Researcher: The target is a tetratricopeptide repeat protein from Nostoc sp.

Target sequence: MKQKPDDVVAYVRLAKLLSDQNKTEAALALFQQALKIEPSVQIYTDLGMWLLDIQKPEEAIAAFQEALRLNPGHQNAAQAFNKLQHNSHDR

Starting nanobody, numbered sequentially along its chain: QVQLQESGGGLVQAGGSLRLSCAASGRTISTYNMGWFRKAPGKEREFVAAILRSGDRTYYADSVKGRFAFSRDNAKNTVYLQMNSLKPEDTAVYYCVAATEFPLLFSDESQWDYWGQGTQVTVSS

Backbone model:
Amino acid sequence: MKQKPDDVVAYVRLAKLLSDQNKTEAALALFQQALKIEPSVQIYTDLGMWLLDIQKPEEAIAAFQEALRLNPGHQNAAQAFNKLQHNSHDR
Amino acid sequence: QVQLQESGGGLVQAGGSLRLSCAASGRTISTYNMGWFRKAPGKEREFVAAILRSGDRTYYADSVKGRFAFSRDNAKNTVYLQMNSLKPEDTAVYYCVAATEFPLLFSDESQWDYWGQGTQVTVSS
């Protein structure tokens, strides 16, 4: 089966559904496959949101930072990154 | 293919400091996400720290946060783990690791493609 950009969005959607069923390892594999095909701002932002849902804030920070490196003006990633930076630091 | 060689391990008293080095060969470290894992006797290997190729930000396991500092020196093709305020619980073999792809879960060993041979750190009371 050939993989296309629209297939990547479907992989992320399926990963979120599998995660809702507590199939975290399967969800991880689909995110990893999506990023191999298209390492985009949207995929990294979606990854970050998913990592928050599974209580992995350090990994979520890393994913949002990667999204912001691809597009510094991406509002959802910037807002999430800033909120996590404030909450995760005890300076 | 990158080859990783750890050094700097040894015996240190509790409260002391030690700096681990990981020299890379075959490829430059700037193309890899780098990390450290450790294995204590009778325990599973656990994530310690990461530094991603796309930035200077470092990430730490809760057990070492505030005590360990991970750094990268691209000119020397080497990464360092500065370990301060060492505790007996930090006694382990420490492994330098590298990944070509973004490591989605730092603690997941399958995210890390290349592993060094390990260096022993022993913290005595």
């Amino acid at each position: 089966m050939k993989q296309k950009p629209d297939d990547v969005v479907a992989y992320v959607r399926l990963a979120k559904l599998l995660s809702d069923q507590n199939k975290t390892e399967a969800a991880l594999a689909l995110f990893q496959q999506a990023l191999k095909i298209e390492p985009s701002v949207q995929i990294y932002t979606d990854l970050g949101m998913w990592l928050l849902d599974i209580q992995k804030p350090e990994e979520a920070i890393a994913a949002f930072q990667e999204a912001l490196r691809l597009n510094p003006g991406h509002q959802n990633a910037a807002q999430a990154f800033n909120k996590l930076q404030h909450n995760s630091h005890d300076r | 293919q990158v080859q990783l060689q750890e050094s700097g391990g040894g015996l240190v008293q509790a409260g002391g400091s030690l700096r681990l080095s990981c020299a890379a060969s075959g490829r430059t470290i700037s193309t890899y996400n780098m990390g450290w894992f450790r294995k204590a006797p009778g325990k599973e290997r656990e994530f310690v720290a990461a530094i991603l190729r796309s930035g200077d930000r470092t990430y730490y396991a809760d057990s070492v946060k505030g005590r360990f500092a991970f750094s990268r020196d691209n000119a020397k093709n080497t990464v360092y783990l500065q370990m301060n305020s060492l505790k007996p619980e930090d006694t382990a073999v420490y492994y330098c690791v590298a990944a070509t792809e973004f490591p989605l879960l730092f603690s997941d060993e399958s995210q890390w493609d290349y592993w060094g041979q390990g260096t022993q750190v022993t913290v005595s009371s």

Modeller: All structures and outcomes here are computed predictions, with nothing measured in a lab.

Researcher: Is predicted binding gained or reduced with F106->K in the binder's CDR3?

Modeller: Reduced. F106 rests against target E59 and A62, and its backbone hydrogen-bonds to E59. With lysine, the binder has no reliable placement. A positive charge might seem to suit E59, but it apparently cannot replace the ring.

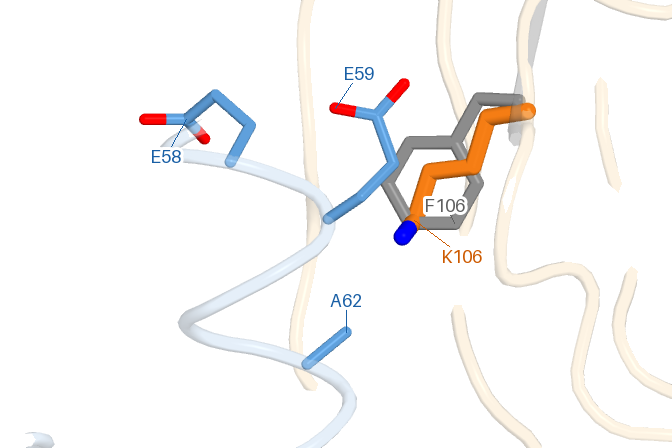
F106->K laid onto the earlier pose, with the old side chain gray, the new one orange, and target E58, E59 and A62 blue. In every panel, a dashed line is a polar contact in that particular model; the text follows the consensus of the predictions, so the two can differ.

Researcher: Is the L105->K variant, next door, predicted to bind worse than the best design so far?

Modeller: Yes, far worse. Binder L105 lies against target L28, K56 and E59, and lysine leaves the pose uncertain. It probably spoils nonpolar packing while bringing a like charge toward K56.

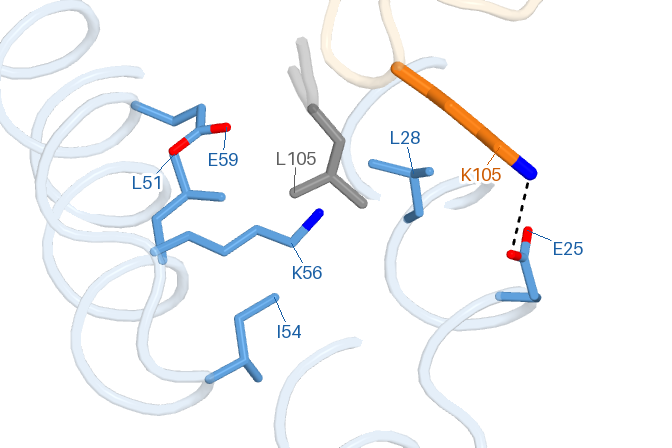
L105->K with nearby target residues, including L28, K56 and E59.

Researcher: Does F102->S, also in CDR3, outperform the best design so far?

Modeller: No, it is predicted to underperform. The binder's ring contacts target Y44, L47, A62, A63 and E66. Serine gives no dependable pose, and is presumably too small and polar to cover that patch.

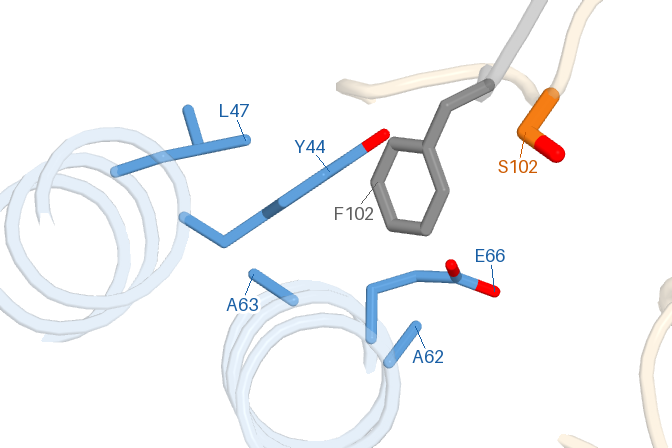
F102->S with target Y44, L47, A62, A63 and E66.

Researcher: What would you anticipate from R57->Q in CDR2?

Modeller: A decline in predicted binding. Binder R57 runs along target I61 and Q65 and hydrogen-bonds to Q85. The shorter, neutral glutamine may not do both jobs, though its pose is too uncertain to tell.

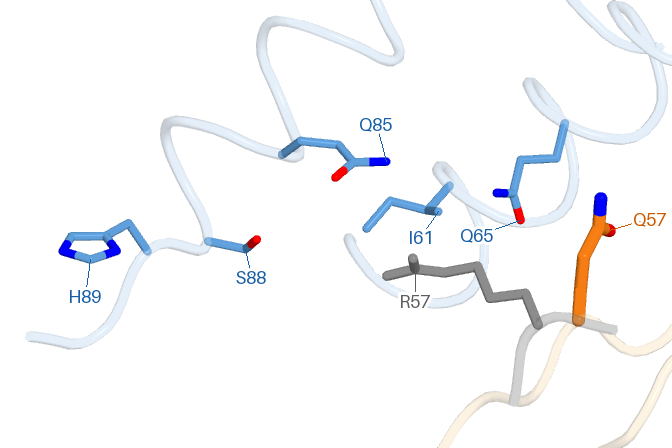
R57->Q with target I61, Q65, Q85, S88 and H89.

Researcher: What is the predicted consequence of F102->P?

Modeller: Decline. The ring's contacts around target Y44 and L47 again give way to an unsettled pose. Proline is largely nonpolar, so together with serine this suggests that the position needs a large side chain.

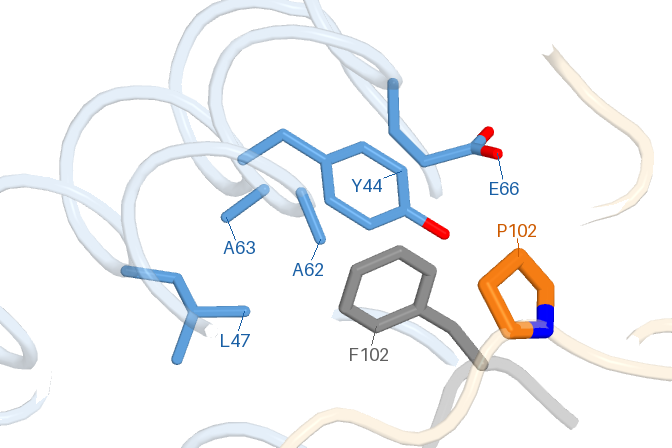
F102->P with target Y44, L47, A62, A63 and E66.

Researcher: Is modelled binding gained or reduced with Q111->T in CDR3?

Modeller: Neither; it is about the same. Binder Q111 hydrogen-bonds to target Q32, whereas threonine only grazes it. That bond seems dispensable, perhaps because water can take its place.

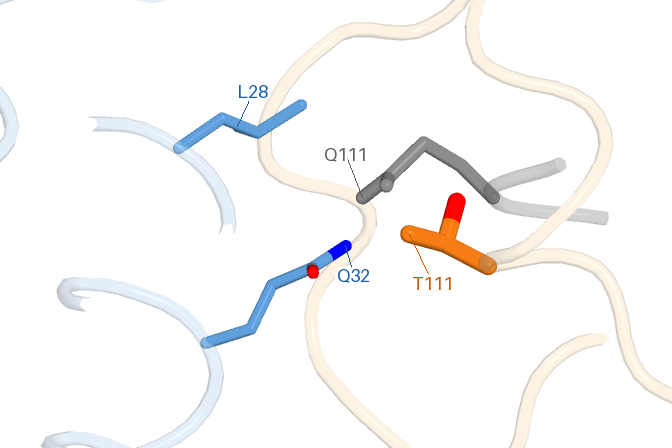
Q111->T with target L28 and Q32.

Researcher: Is the F106->V variant expected to bind worse than the best design so far?

Modeller: Yes, much worse. Valine keeps the position nonpolar, yet no trustworthy pose emerges. A short, branched side chain probably cannot span target E59 and A62 as the ring does.

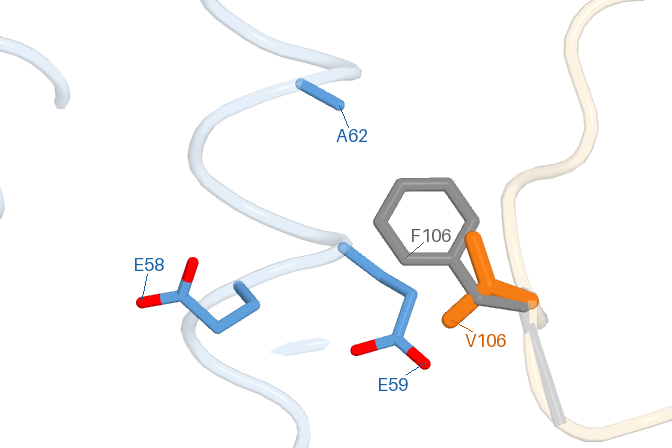
F106->V laid onto the earlier pose, with target E58, E59 and A62.

Researcher: Is it fair to say that G55->S in CDR2 outperforms the best design so far?

Modeller: No, predicted binding is on par. Binder G55 only brushes target R69. Serine makes a hydrogen bond to target Q65, but that alone brings no evident benefit.

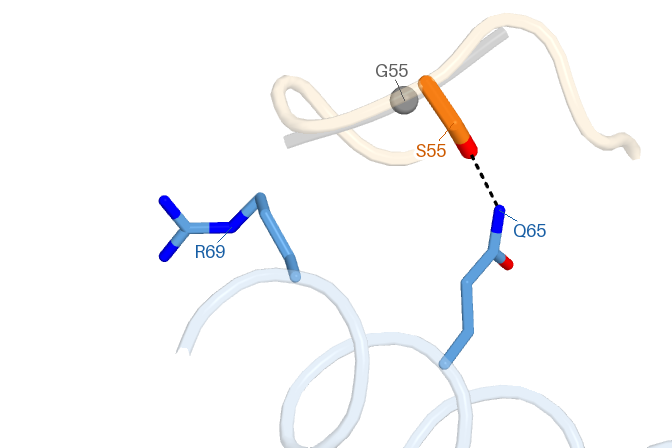
G55->S with target Q65 and R69.

Researcher: What outcome would you expect from Q111->I?

Modeller: Essentially no change in predicted binding. Isoleucine trades the bond to target Q32 for a faint contact with target L28, and binder L52 leaves target A62. Position 111 looks tolerant, and the starting sequence remains the best design so far.

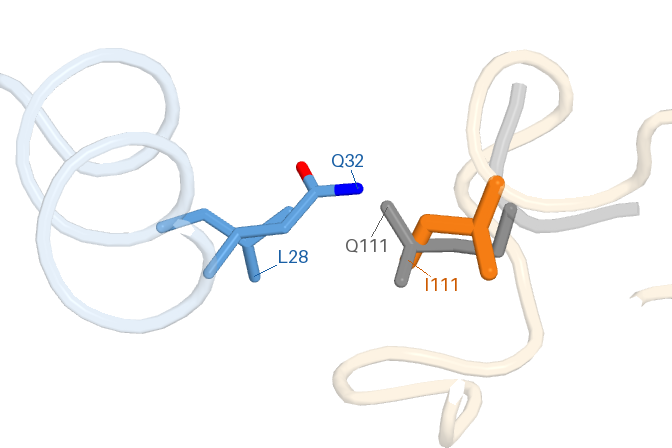
Q111->I with target L28 and Q32.

Researcher: What does R53->S in CDR2 do to computed binding?

Modeller: Improvement. Neither arginine nor serine keeps a consistent contact with the target here, so the contacts do not explain the gain. R53->S is carried forward.

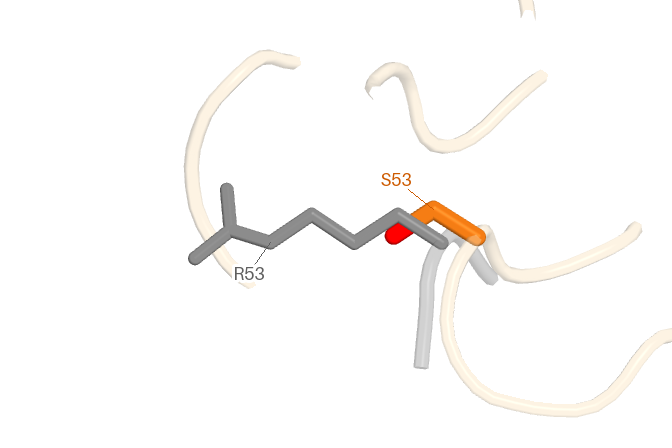
R53->S, with no target residue close enough to be drawn.

Researcher: On that background, is predicted binding gained or reduced with G55->Q?

Modeller: Gained. Glycine here scarcely reaches target Q65. Glutamine lies against it and hydrogen-bonds to target E66 and the backbone of A62. Binder S54 also gains contact with target R69, although binder L52 and R57 lose their packing against target A62 and I61, respectively, and binder Y59 loses its bond to Q65. The longer amide probably reaches partners that serine does not. G55->Q is kept.

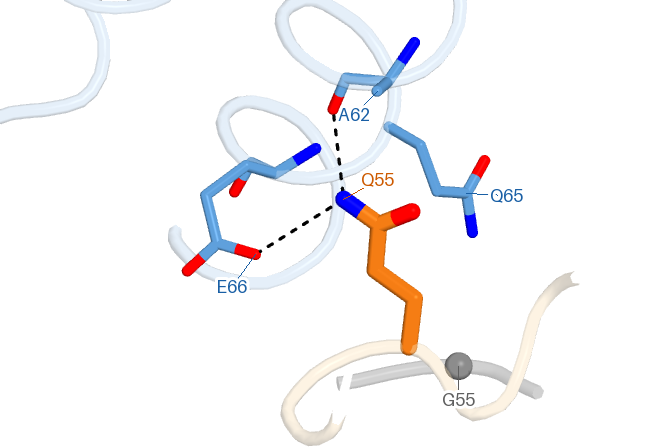
G55->Q with target A62, Q65 and E66.

Researcher: Is the neighbouring S54->D variant modelled as worse than the best design so far?

Modeller: Yes, far worse. Binder S54 hydrogen-bonds to target E66 and leans on R69. Aspartate instead puts a negative charge beside E66, and binder Q55 loses its contacts with target A62, Q65 and E66. Repulsion probably dislodges this part of CDR2.

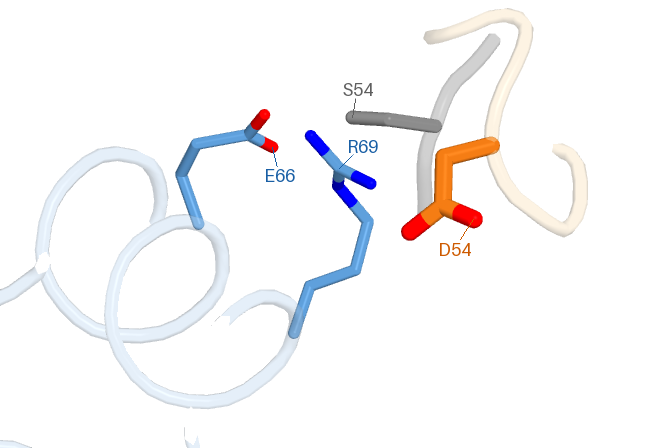
S54->D with target E66 and R69.

Researcher: Does Y59->V in CDR2 outperform the best design so far?

Modeller: No, it is predicted to underperform. Binder Y59 covers target E58, I61 and A62, while valine reaches only E58. Binder R57 gains a salt bridge to E58 and contact with I61 but loses its bond to target Q85, and binder Q55 settles against A62. These adjustments apparently do not make up for the missing ring.

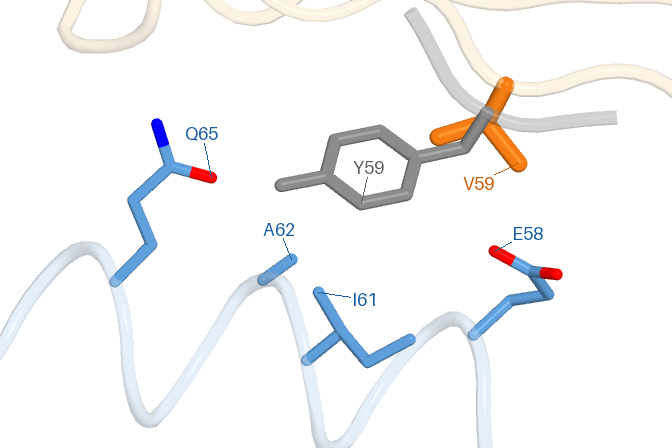
Y59->V with target E58, I61, A62 and Q65.

Researcher: What would you anticipate from L104->Y in CDR3?

Modeller: A large decline in predicted binding. Binder L104 sits among target L28, F31, Q32, L35 and L47. Tyrosine keeps all but F31, and binder Q111 gains a bond to Q32. Such modest changes hardly explain the drop, though the bulk or hydroxyl may suit this mostly nonpolar patch poorly.

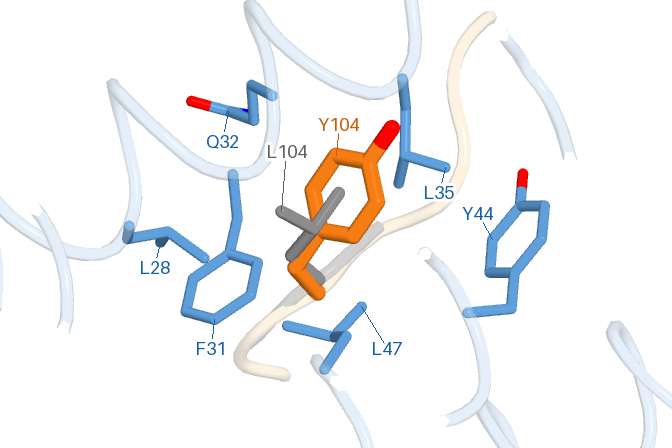
L104->Y with target L28, F31, Q32, L35, Y44 and L47.

Researcher: Briefly, what is the predicted consequence of Q55->W in CDR2?

Modeller: A steep decline. Tryptophan lies across target A62, Q65 and E66 and bonds to Q65, but lacks glutamine's bonds to E66 and the A62 backbone. Binder Y59 regains its bond to Q65 and binder D108 meets target L28, while binder S54 leaves target R69. Well-placed hydrogen bonds seem to matter more here than added surface.

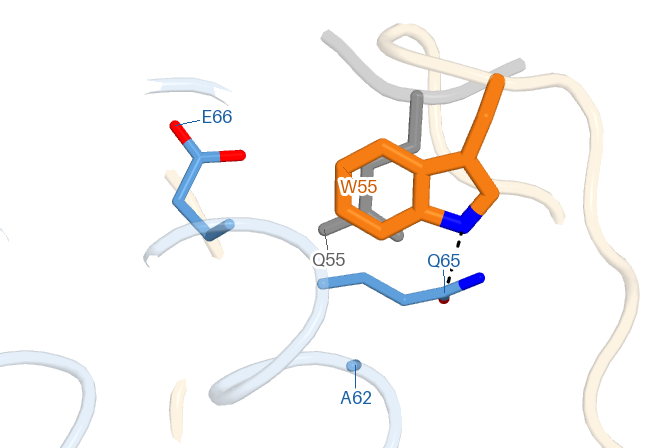
Q55->W with target A62, Q65 and E66.

Researcher: Is computed binding gained or reduced with L104->P?

Modeller: Gained. Proline keeps leucine's contacts with target L28, Q32 and L47 and gives up F31 and L35, so losing F31 is unlikely to explain the tyrosine result by itself. Binder S107 now hydrogen-bonds to target E59 through side chain and backbone, replacing the backbone bond from binder F106. Proline's rigidity may favor this arrangement of the loop. L104->P is kept.

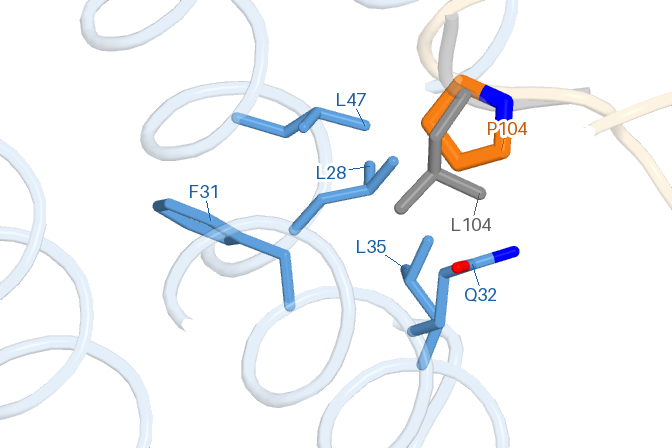
L104->P with target L28, F31, Q32, L35 and L47.

Researcher: Is the F106->N variant predicted to bind worse than the best design so far?

Modeller: Yes, far worse. Binder F106 now rests against target E58 and E59, and asparagine leaves no credible pose. As with lysine and valine, the likely cost is the broad ring, which can lie along the carbon stems of glutamates.

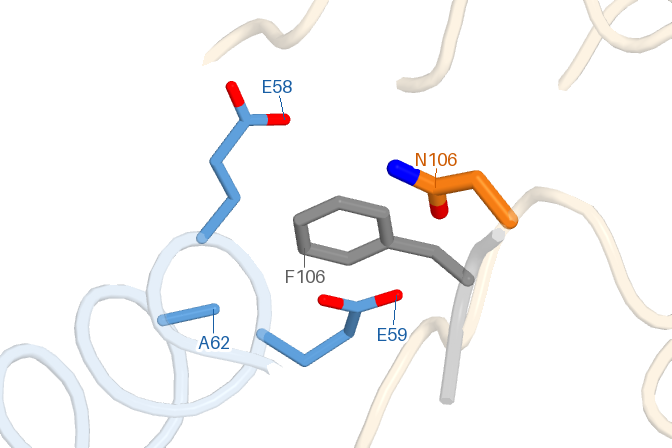
F106->N with target E58, E59 and A62.

Researcher: Which design is best overall?

Modeller: The one combining R53->S, G55->Q and L104->P. It is predicted to bind far better than the start, with moderate confidence in the modelled interface.

Final sequence: QVQLQESGGGLVQAGGSLRLSCAASGRTISTYNMGWFRKAPGKEREFVAAILSSQDRTYYADSVKGRFAFSRDNAKNTVYLQMNSLKPEDTAVYYCVAATEFPPLFSDESQWDYWGQGTQVTVSS

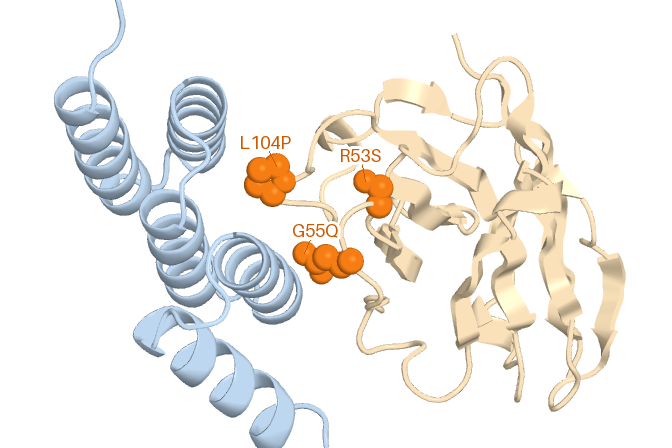
The final complex, with the target pale blue, the binder pale orange and side chains that differ from the start as orange spheres.

Researcher: What does this target want from a binder?

Modeller: The predictions favor a nonpolar stretch of CDR3 against its helices. That means phenylalanine at 102 against target Y44, A62 and E66, compact proline at 104 against L28, Q32 and L47, leucine at 105 against L28, K56 and E59, and phenylalanine at 106 along E58 and E59. Binder S107 adds hydrogen bonds to target K56 and E59.

In CDR2, they favor neutral hydrogen-bonding residues near target E66, namely serine at 54 and glutamine at 55, with arginine at 57 reaching target Q85 and tyrosine at 59 covering target E58, I61 and A62. Serine at 53 helps for reasons the contacts leave open. The binder's framework K65 forms a salt bridge with target E58, though no variant tests it, and binder position 111 seems to matter little.

The predictions argue against removing the binder's rings at 59, 102 or 106, swapping arginine for glutamine at 57, placing aspartate at 54 or lysine at 105, and putting bulky aromatics at 55 or 104.